The target is a reverse transcriptase RNase H-like domain-containing protein from the unclassified Closterium peracerosum-strigosum-littorale complex.

Target sequence: MEQLKEALTSAPVLILPDPERDYVIEADASDQAVGAVLMQDQGNGLQPIAYLSKKLHGAELNYPIHDKEALAIIIAFKMWSCYLKGRKTTVYTDHCSLKYLKTQPSLSRRQVRWIDFLETHFHYNIVYKPGHKNKTDALSRPAHL

Starting minibinder: DDALEELEKELKKEAKKLGIDMEFIGMSFVNKNGKDPSNRPVAAQFILRKDGDVVSVALIAPNIKSLRSIVLSPIQNFYDIVKDDDDD

In silico complex, binder last:
């Protein structure tokens, strides 16, 4: 909680979404939490519209890194669906999580549900962005312990 | 403004119907446009908790009416997140 409050109070001011423009999400994961930032480029570079973080618990703590990052993406689309339906969303990740999973010969039931959810409801593209410090780094830490 | 407090109470009540504990860290008008008080943007920070799942959210809406819609969707969808692993 305190770390999230400090990140939100020290972060750049959130901008209002422009409904005529496409969205960008950056997602990241750590061992204990996932985070995402929703952004738009309205002419002056990417600026944040929203942040989220989720504390991992139970089986999620033991997910492989690809599944943890995929979870971050799924949570972002679920939590921000009101922004994202009807527009294209580009997702940047440090790992090719969901893109990689779509090409696998064998998927878990969970992975199939995640892919089906995204493909059924949204227009999106996943872009690998290696070696980048993610703006969500502070948000991927536990929200409050 | 009492309108923000009333909205906070409404959103908490909607979350409680789904067994979700909702905590607001803050909700306030943002003086982004500065010209039209009835269309002032509203920023909100809140936490959703259920059955060990915890999600923290910060977002902005163009006005208080839009904020209601923008927050109700995550409340409803959080229930699906909590149940995701139980169906396997």
């Amino acid at each position: 909680m305190e770390q999230l409050k400090e990140a939100l109070t020290s972060a750049p001011v959130l901008i209002l979404p422009d409904p005529e423009r496409d969205y960008v999400i950056e997602a990241d994961a750590s061992d204990q939490a996932v985070g995402a930032v929703l952004m738009q480029d309205q002419g002056n570079g990417l600026q944040p519209i929203a942040y989220l973080s989720k504390k991992l618990h139970g089986a999620e703590l033991n997910y492989p890194i690809h599944d943890k990052e995929a979870l971050a993406i799924i949570i972002a689309f679920k939590m921000w669906s009101c922004y994202l339906k009807g527009r294209k969303t580009t997702v940047y990740t440090d790992h090719c999580s969901l893109k990689y999973l779509k090409t696998q010969p064998s998927l878990s039931r969970r992975q199939v549900r995640w892919i089906d959810f995204l493909e059924t409801h949204f227009h999106y593209n996943i872009v690998y962005k290696p070696g980048h410090k993610n703006k969500t780094d502070a948000l991927s830490r536990p929200a409050h312990l | 403004d009492d309108a923000l407090e009333e909205l906070e109470k409404e959103l908490k009540k909607e979350a409680k119907k789904l067994g979700i504990d909702m905590e607001f860290i803050g909700m306030s008008f943002v003086n982004k446009n500065g010209k039209d008080p009835s269309n002032r943007p509203v920023a909100a920070q809140f936490i959703l908790r259920k059955d060990g799942d915890v999600v923290s959210v910060a977002l902005i809406a163009p006005n208080i009416k839009s904020l209601r819609s923008i927050v109700l969707s995550p409340i409803q969808n959080f229930y699906d997140i909590v149940k995701d692993d139980d169906d396997d």

All structures and binding effects here are computed, and it would take experiments to confirm them.

The first trial makes the binder mutations L48S and D88N, and it should come out behind the starting design, which remains the incumbent. L48, on the second strand, gives up a faint contact with the target's M79. D88, at the tail, loses its salt bridge to the target's R113, and the neutral asparagine only grazes A59. The lost charge pair may matter, but the pose also shifts, and neither mutation is tested alone.

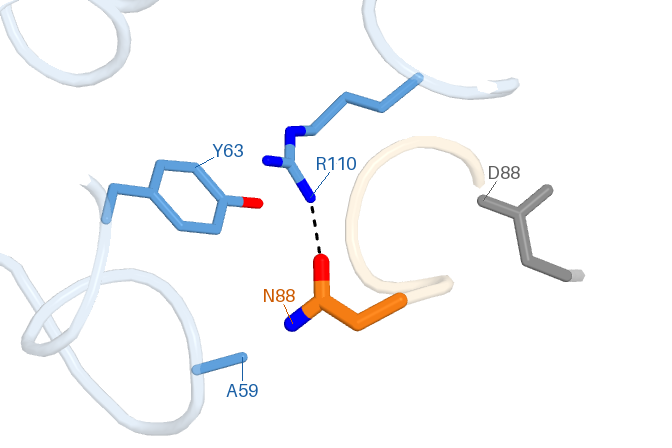
D88N near the target's A59, Y63 and R110, with the old binder laid onto the new pose; the old side chain is gray, the new one orange and target residues blue. Each close-up shows one of several predicted models, with close polar atoms joined by dashes; the description keeps to bonds found in a majority of the models.

With D53H, on the binder's third strand, predicted binding moves upward. The aspartate forms a salt bridge with the target's K54 but also sits near the negative E60. Histidine hydrogen-bonds to K54 and keeps the hydrogen bond and packing with the target's H57, while the binder's D51 gains a backbone hydrogen bond to H57. Removing the repulsion while keeping polar contacts plausibly outweighs the lost salt bridge. This design becomes the incumbent.

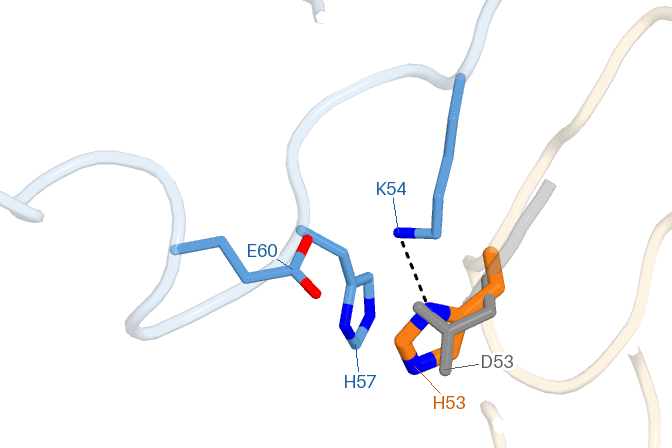
D53H with the target's K54, H57 and E60.

Against that incumbent, F24H, S56D and D84P together likely lose on binding. Binder position 24 has no lasting target contact either way, and 56 keeps its backbone hydrogen bond to the target's S53. P84, in the second helix, nestles against the target's L71, I74, K78 and W114, where aspartate only brushed K78. But the pose shifts, and the binder's S73 and N77 lose their hydrogen bonds to S81 and K78. Proline, a poor fit for helices, is one possible cause.

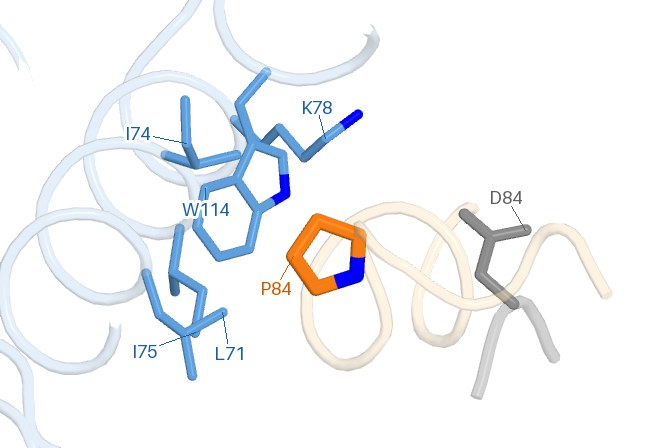
D84P with the target's L71, I74, I75, K78 and W114, the old binder laid onto the new pose.

The next trial is D85E, and the forecast is no real change in binding. This second-helix aspartate lies close to the target's like-charged E60. The longer glutamate rests against E60 and hydrogen-bonds to the backbone of the target's A59, but it is still negative, which may offset the new contacts. D85 stays.

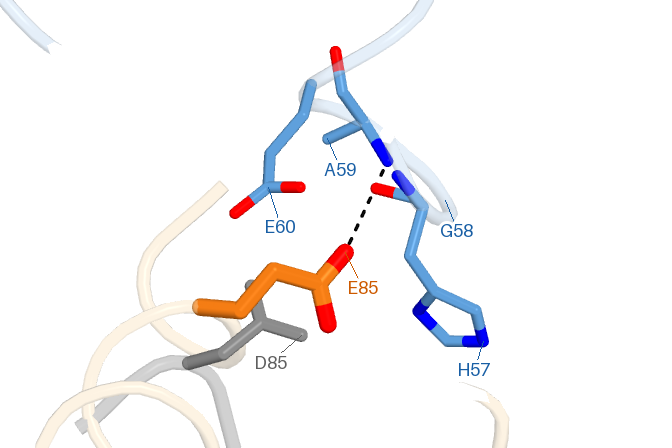
D85E beside the target's H57, G58, A59 and E60.

The expected effect of D51H, S56M and I60A on affinity is beneficial. In the binder's loop, H51 keeps the backbone hydrogen bond to the target's H57. On the third strand, M56 stays paired with the target's S53 and adds hydrophobic contact with L4 and L8. A60 surrenders isoleucine's packing against the target's L14, I15, L16 and I49, along with a backbone hydrogen bond to Y83. Meanwhile the second helix trades some contacts, bringing the binder's N77 and F78 against the target's M79. No single mutation can take the credit, and all three enter the incumbent.

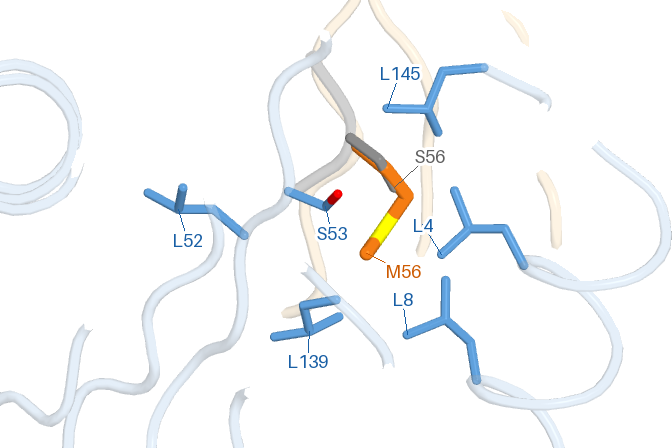
S56M among the target's L4, L8, L52, S53, L139 and L145.

I25V is predicted to leave the complex about as stable as before. Both side chains, on the binder's first strand, lean on the target's K5, so isoleucine's extra carbon appears to add little. The incumbent keeps I25.

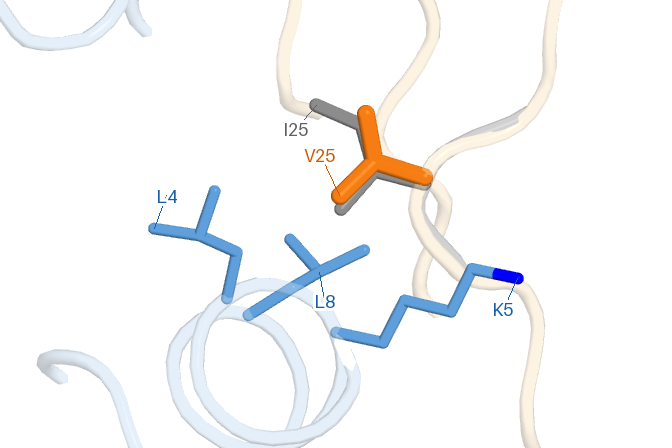
I25V with the target's L4, K5 and L8.

If I47L, V55D and P62F are tested together, they should come out far behind the incumbent. Beforehand, the binder's I47 touches the target's M1, V55 lies against K54, and the loop residue P62 sits on L16. The variant cannot be placed on the target reliably, so its contacts are unknown. Aspartate is a poor strand former and phenylalanine is much bulkier than proline, but these are only candidate explanations. The set is dropped.

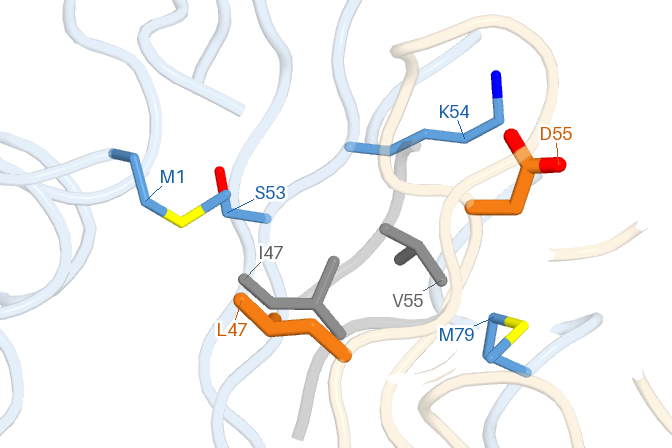
V55D and I47L with the target's M1, S53, K54 and M79, the variant laid onto the earlier design's pose.

After V54F, modelled binding moves sharply downward. On the binder's third strand, valine pairs backbone to backbone with the target's K55 and touches its side chain. Phenylalanine pairs with S53 instead and reaches the target's L139 and L145. As the pose shifts, the binder loses the hydrogen bonds from H51 to H57 and from H53 to K54, as well as P41's contact with L16. The large ring seems to pull the strand out of register, and V54 stays.

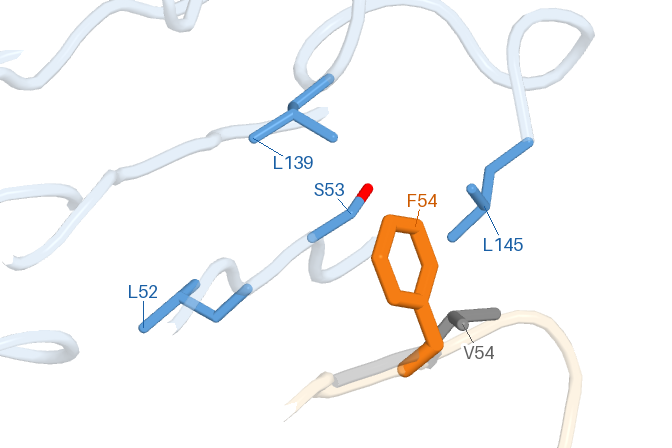
V54F with the target's L52, S53, L139 and L145, the old binder laid onto the new pose.

V55I with P74M likely wins on binding. Isoleucine keeps the binder strand's contact with the target's K54 and extends to M79. In the second helix, methionine settles against that same M79, which proline hardly reached. The binder's I70 also regains the target's Y83, and N77 hydrogen-bonds to S81. Fuller hydrophobic cover of M79 is a reasonable explanation, perhaps helped by taking a proline out of a helix, though the two mutations are not separated. Both join the incumbent.

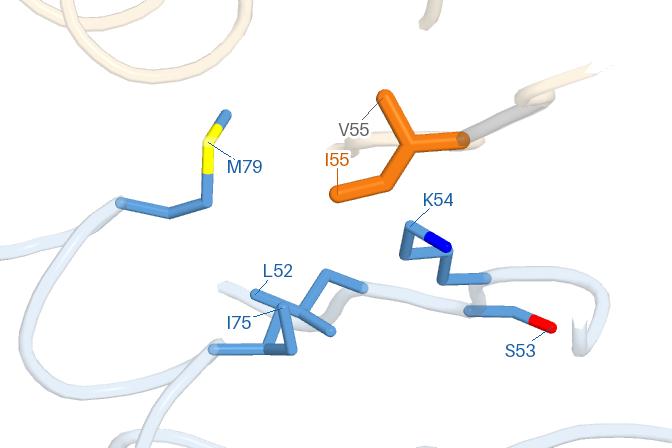
V55I with the target's L52, S53, K54, I75 and M79.

For M27L and F78I, the predicted direction of binding is downward. Binder position 27 makes no lasting contact with either residue. In the second helix, F78 rests on the target's M79, whereas isoleucine has no stable contact, and the binder's N77 loses its packing there too. Gains elsewhere, including the binder's L59 against the target's A50, apparently cannot make up for uncovering M79, although M27L could contribute. Neither mutation is kept.

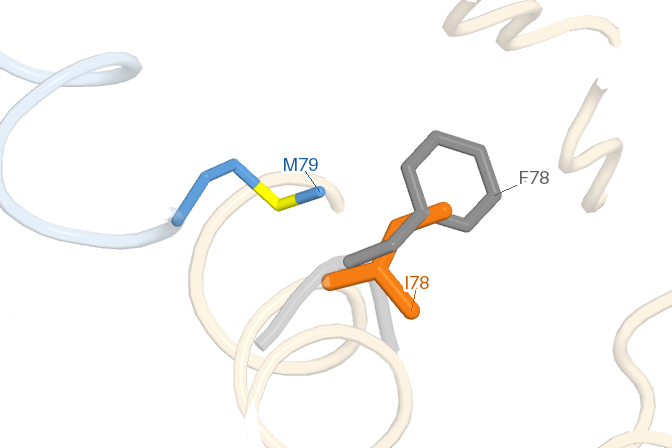
F78I and the target's M79.

No effect on affinity is expected from M22L and L59M. Binder position 22, on the first strand, has no persistent target contact before or after. On the third strand, leucine and methionine alike only skim the target's L14, I49, A50 and Y83. These hydrophobic swaps leave the local contacts much as they were, and the incumbent stands.

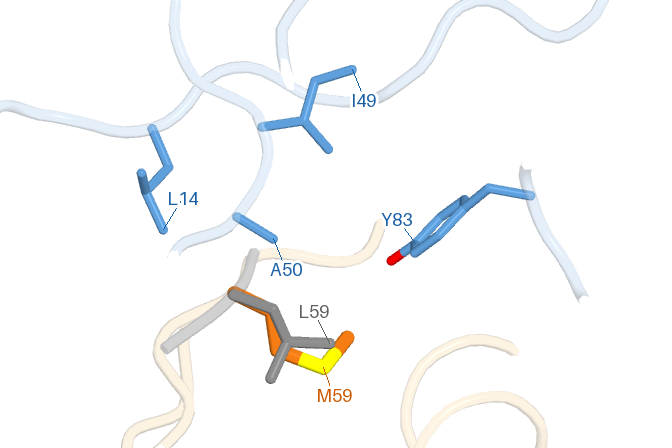
L59M near the target's L14, I49, A50 and Y83.

Together, I25K, A43I and I70A leave the complex's computed stability about the same. The binder's K25 loses isoleucine's contact with the target's L4, I43 just reaches L14, and A70 keeps only a trace of the packing against C82 and Y83. Elsewhere, the binder's A60 gains a backbone pairing with the target's I49, while P62 leaves L16. Gains and losses may cancel, and nothing is carried forward.

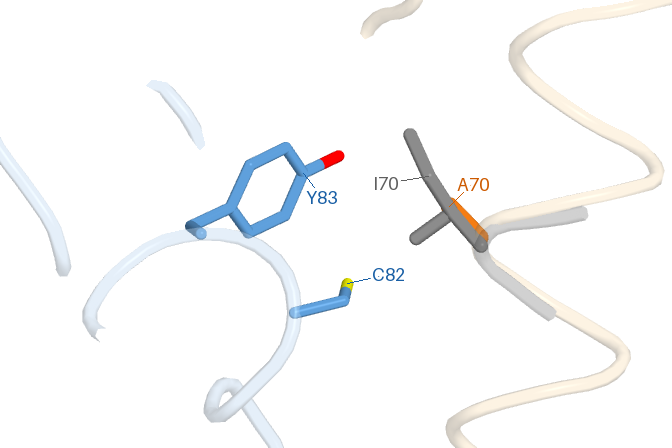
I70A with the target's C82 and Y83.

A design with V54E and L59M should come out level with the incumbent. The binder's E54 preserves both the backbone pairing and the side-chain contact with the target's K55, while M59 again makes only glancing contacts. Set beside V54F, this suggests that position 54 accepts quite different chemistry as long as the strand stays in register. The incumbent is unchanged.

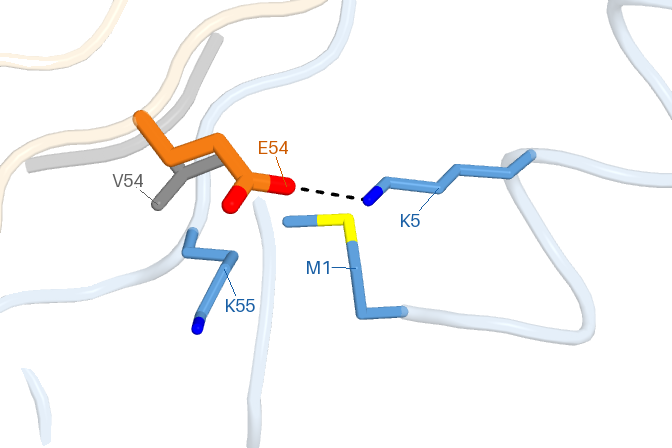
V54E with the target's M1, K5 and K55.

With M56S and N77A, predicted binding moves neither up nor down. Serine keeps the binder's backbone bond to the target's S53, and methionine's earlier reach to L4 and L8 is no longer steady in the incumbent anyway. A77 still touches the target's M79 but loses asparagine's hydrogen bonds to K78 and S81, and the binder's F78 slips off M79. The contacts do not explain why these losses cost so little. M56 and N77 stay.

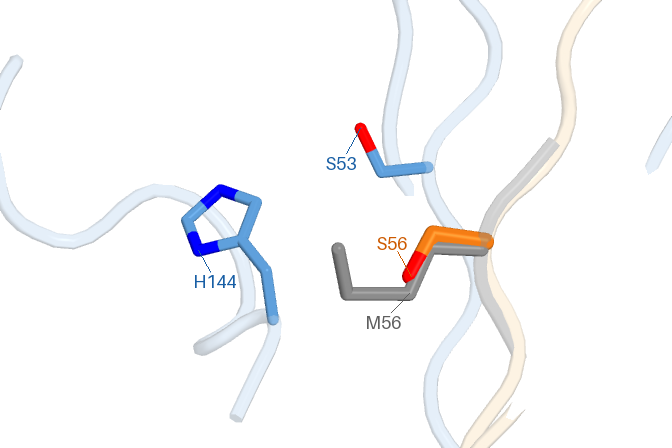
M56S with the target's S53 and H144.

I25K, L59M and I70A likely tie with the incumbent on binding. Once more the binder's K25 lets go of the target's L4, A70 retreats from C82 and Y83, and M59 remains marginal. A second tie, this time without A43I, suggests that the isoleucines at 25 and 70 contribute little. None of the three is adopted.

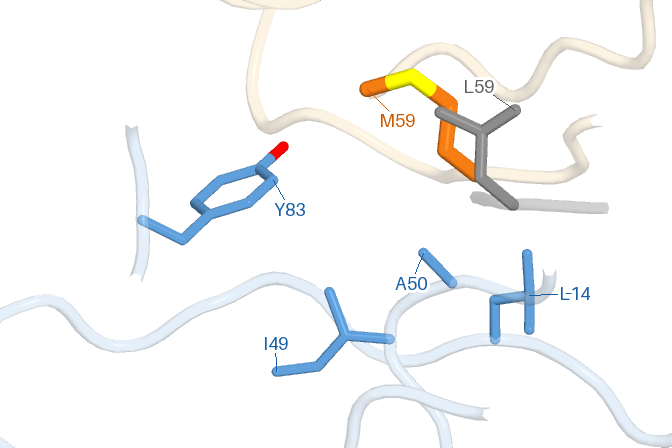
L59M alongside the target's L14, I49, A50 and Y83.

For V57K, D85M and D88N, the computed direction of binding is steeply downward. The binder's V57 lightly contacts the target's Y51, L52 and M79, whereas lysine meets A50 and hydrogen-bonds to Y83. M85 exchanges the repulsion near the target's E60 for contact with I75 and K78, and position 88 has no lasting contact either way. These new contacts belong to a different pose altogether. A charge facing a hydrophobic patch at 57 may force the move, but no variant isolates it, and the incumbent holds.

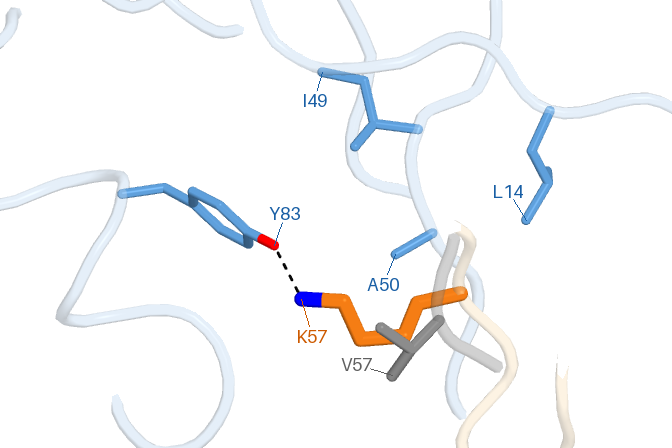
V57K with the target's L14, I49, A50 and Y83, the old binder laid onto the new pose.

The best design overall carries D51H, D53H, V55I, S56M, I60A and P74M. It is predicted to bind far better than the starting design, with a confidently modelled interface.

Final minibinder: DDALEELEKELKKEAKKLGIDMEFIGMSFVNKNGKDPSNRPVAAQFILRKHGHVIMVALAAPNIKSLRSIVLSMIQNFYDIVKDDDDD

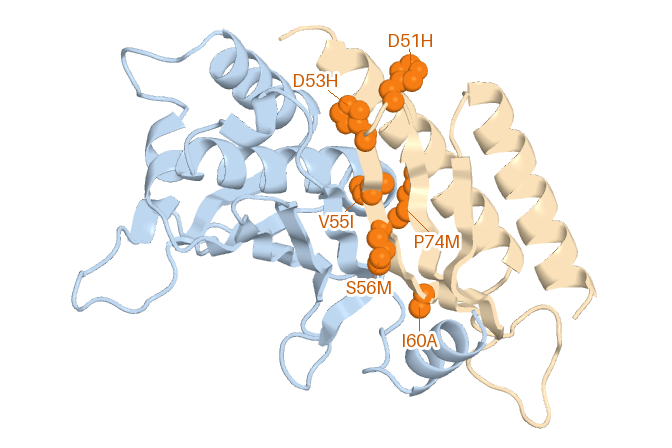
The final complex, with the target pale blue, the binder pale orange and side chains that differ from the start as orange spheres.

The predictions favor a binder strand held in register, with positions 54, 56 and 58 pairing through the backbone with the target's K55, S53 and Y51. Valine or glutamate serves at 54, and methionine or serine at 56. At binder position 53, histidine is preferred to aspartate, hydrogen-bonding to the target's K54 without repelling E60.

They also favor hydrophobic side chains around the target's M79, supplied by the binder's I55, M74, F78 and I81. Binder positions 25, 59, 70 and 77 look more forgiving. The clearest thing to avoid is a bulky ring at 54. Aspartate at 55, lysine at 57, phenylalanine at 62, isoleucine at 78 and proline at 84 also deserve caution, though each appears only alongside other mutations in a design predicted to bind worse.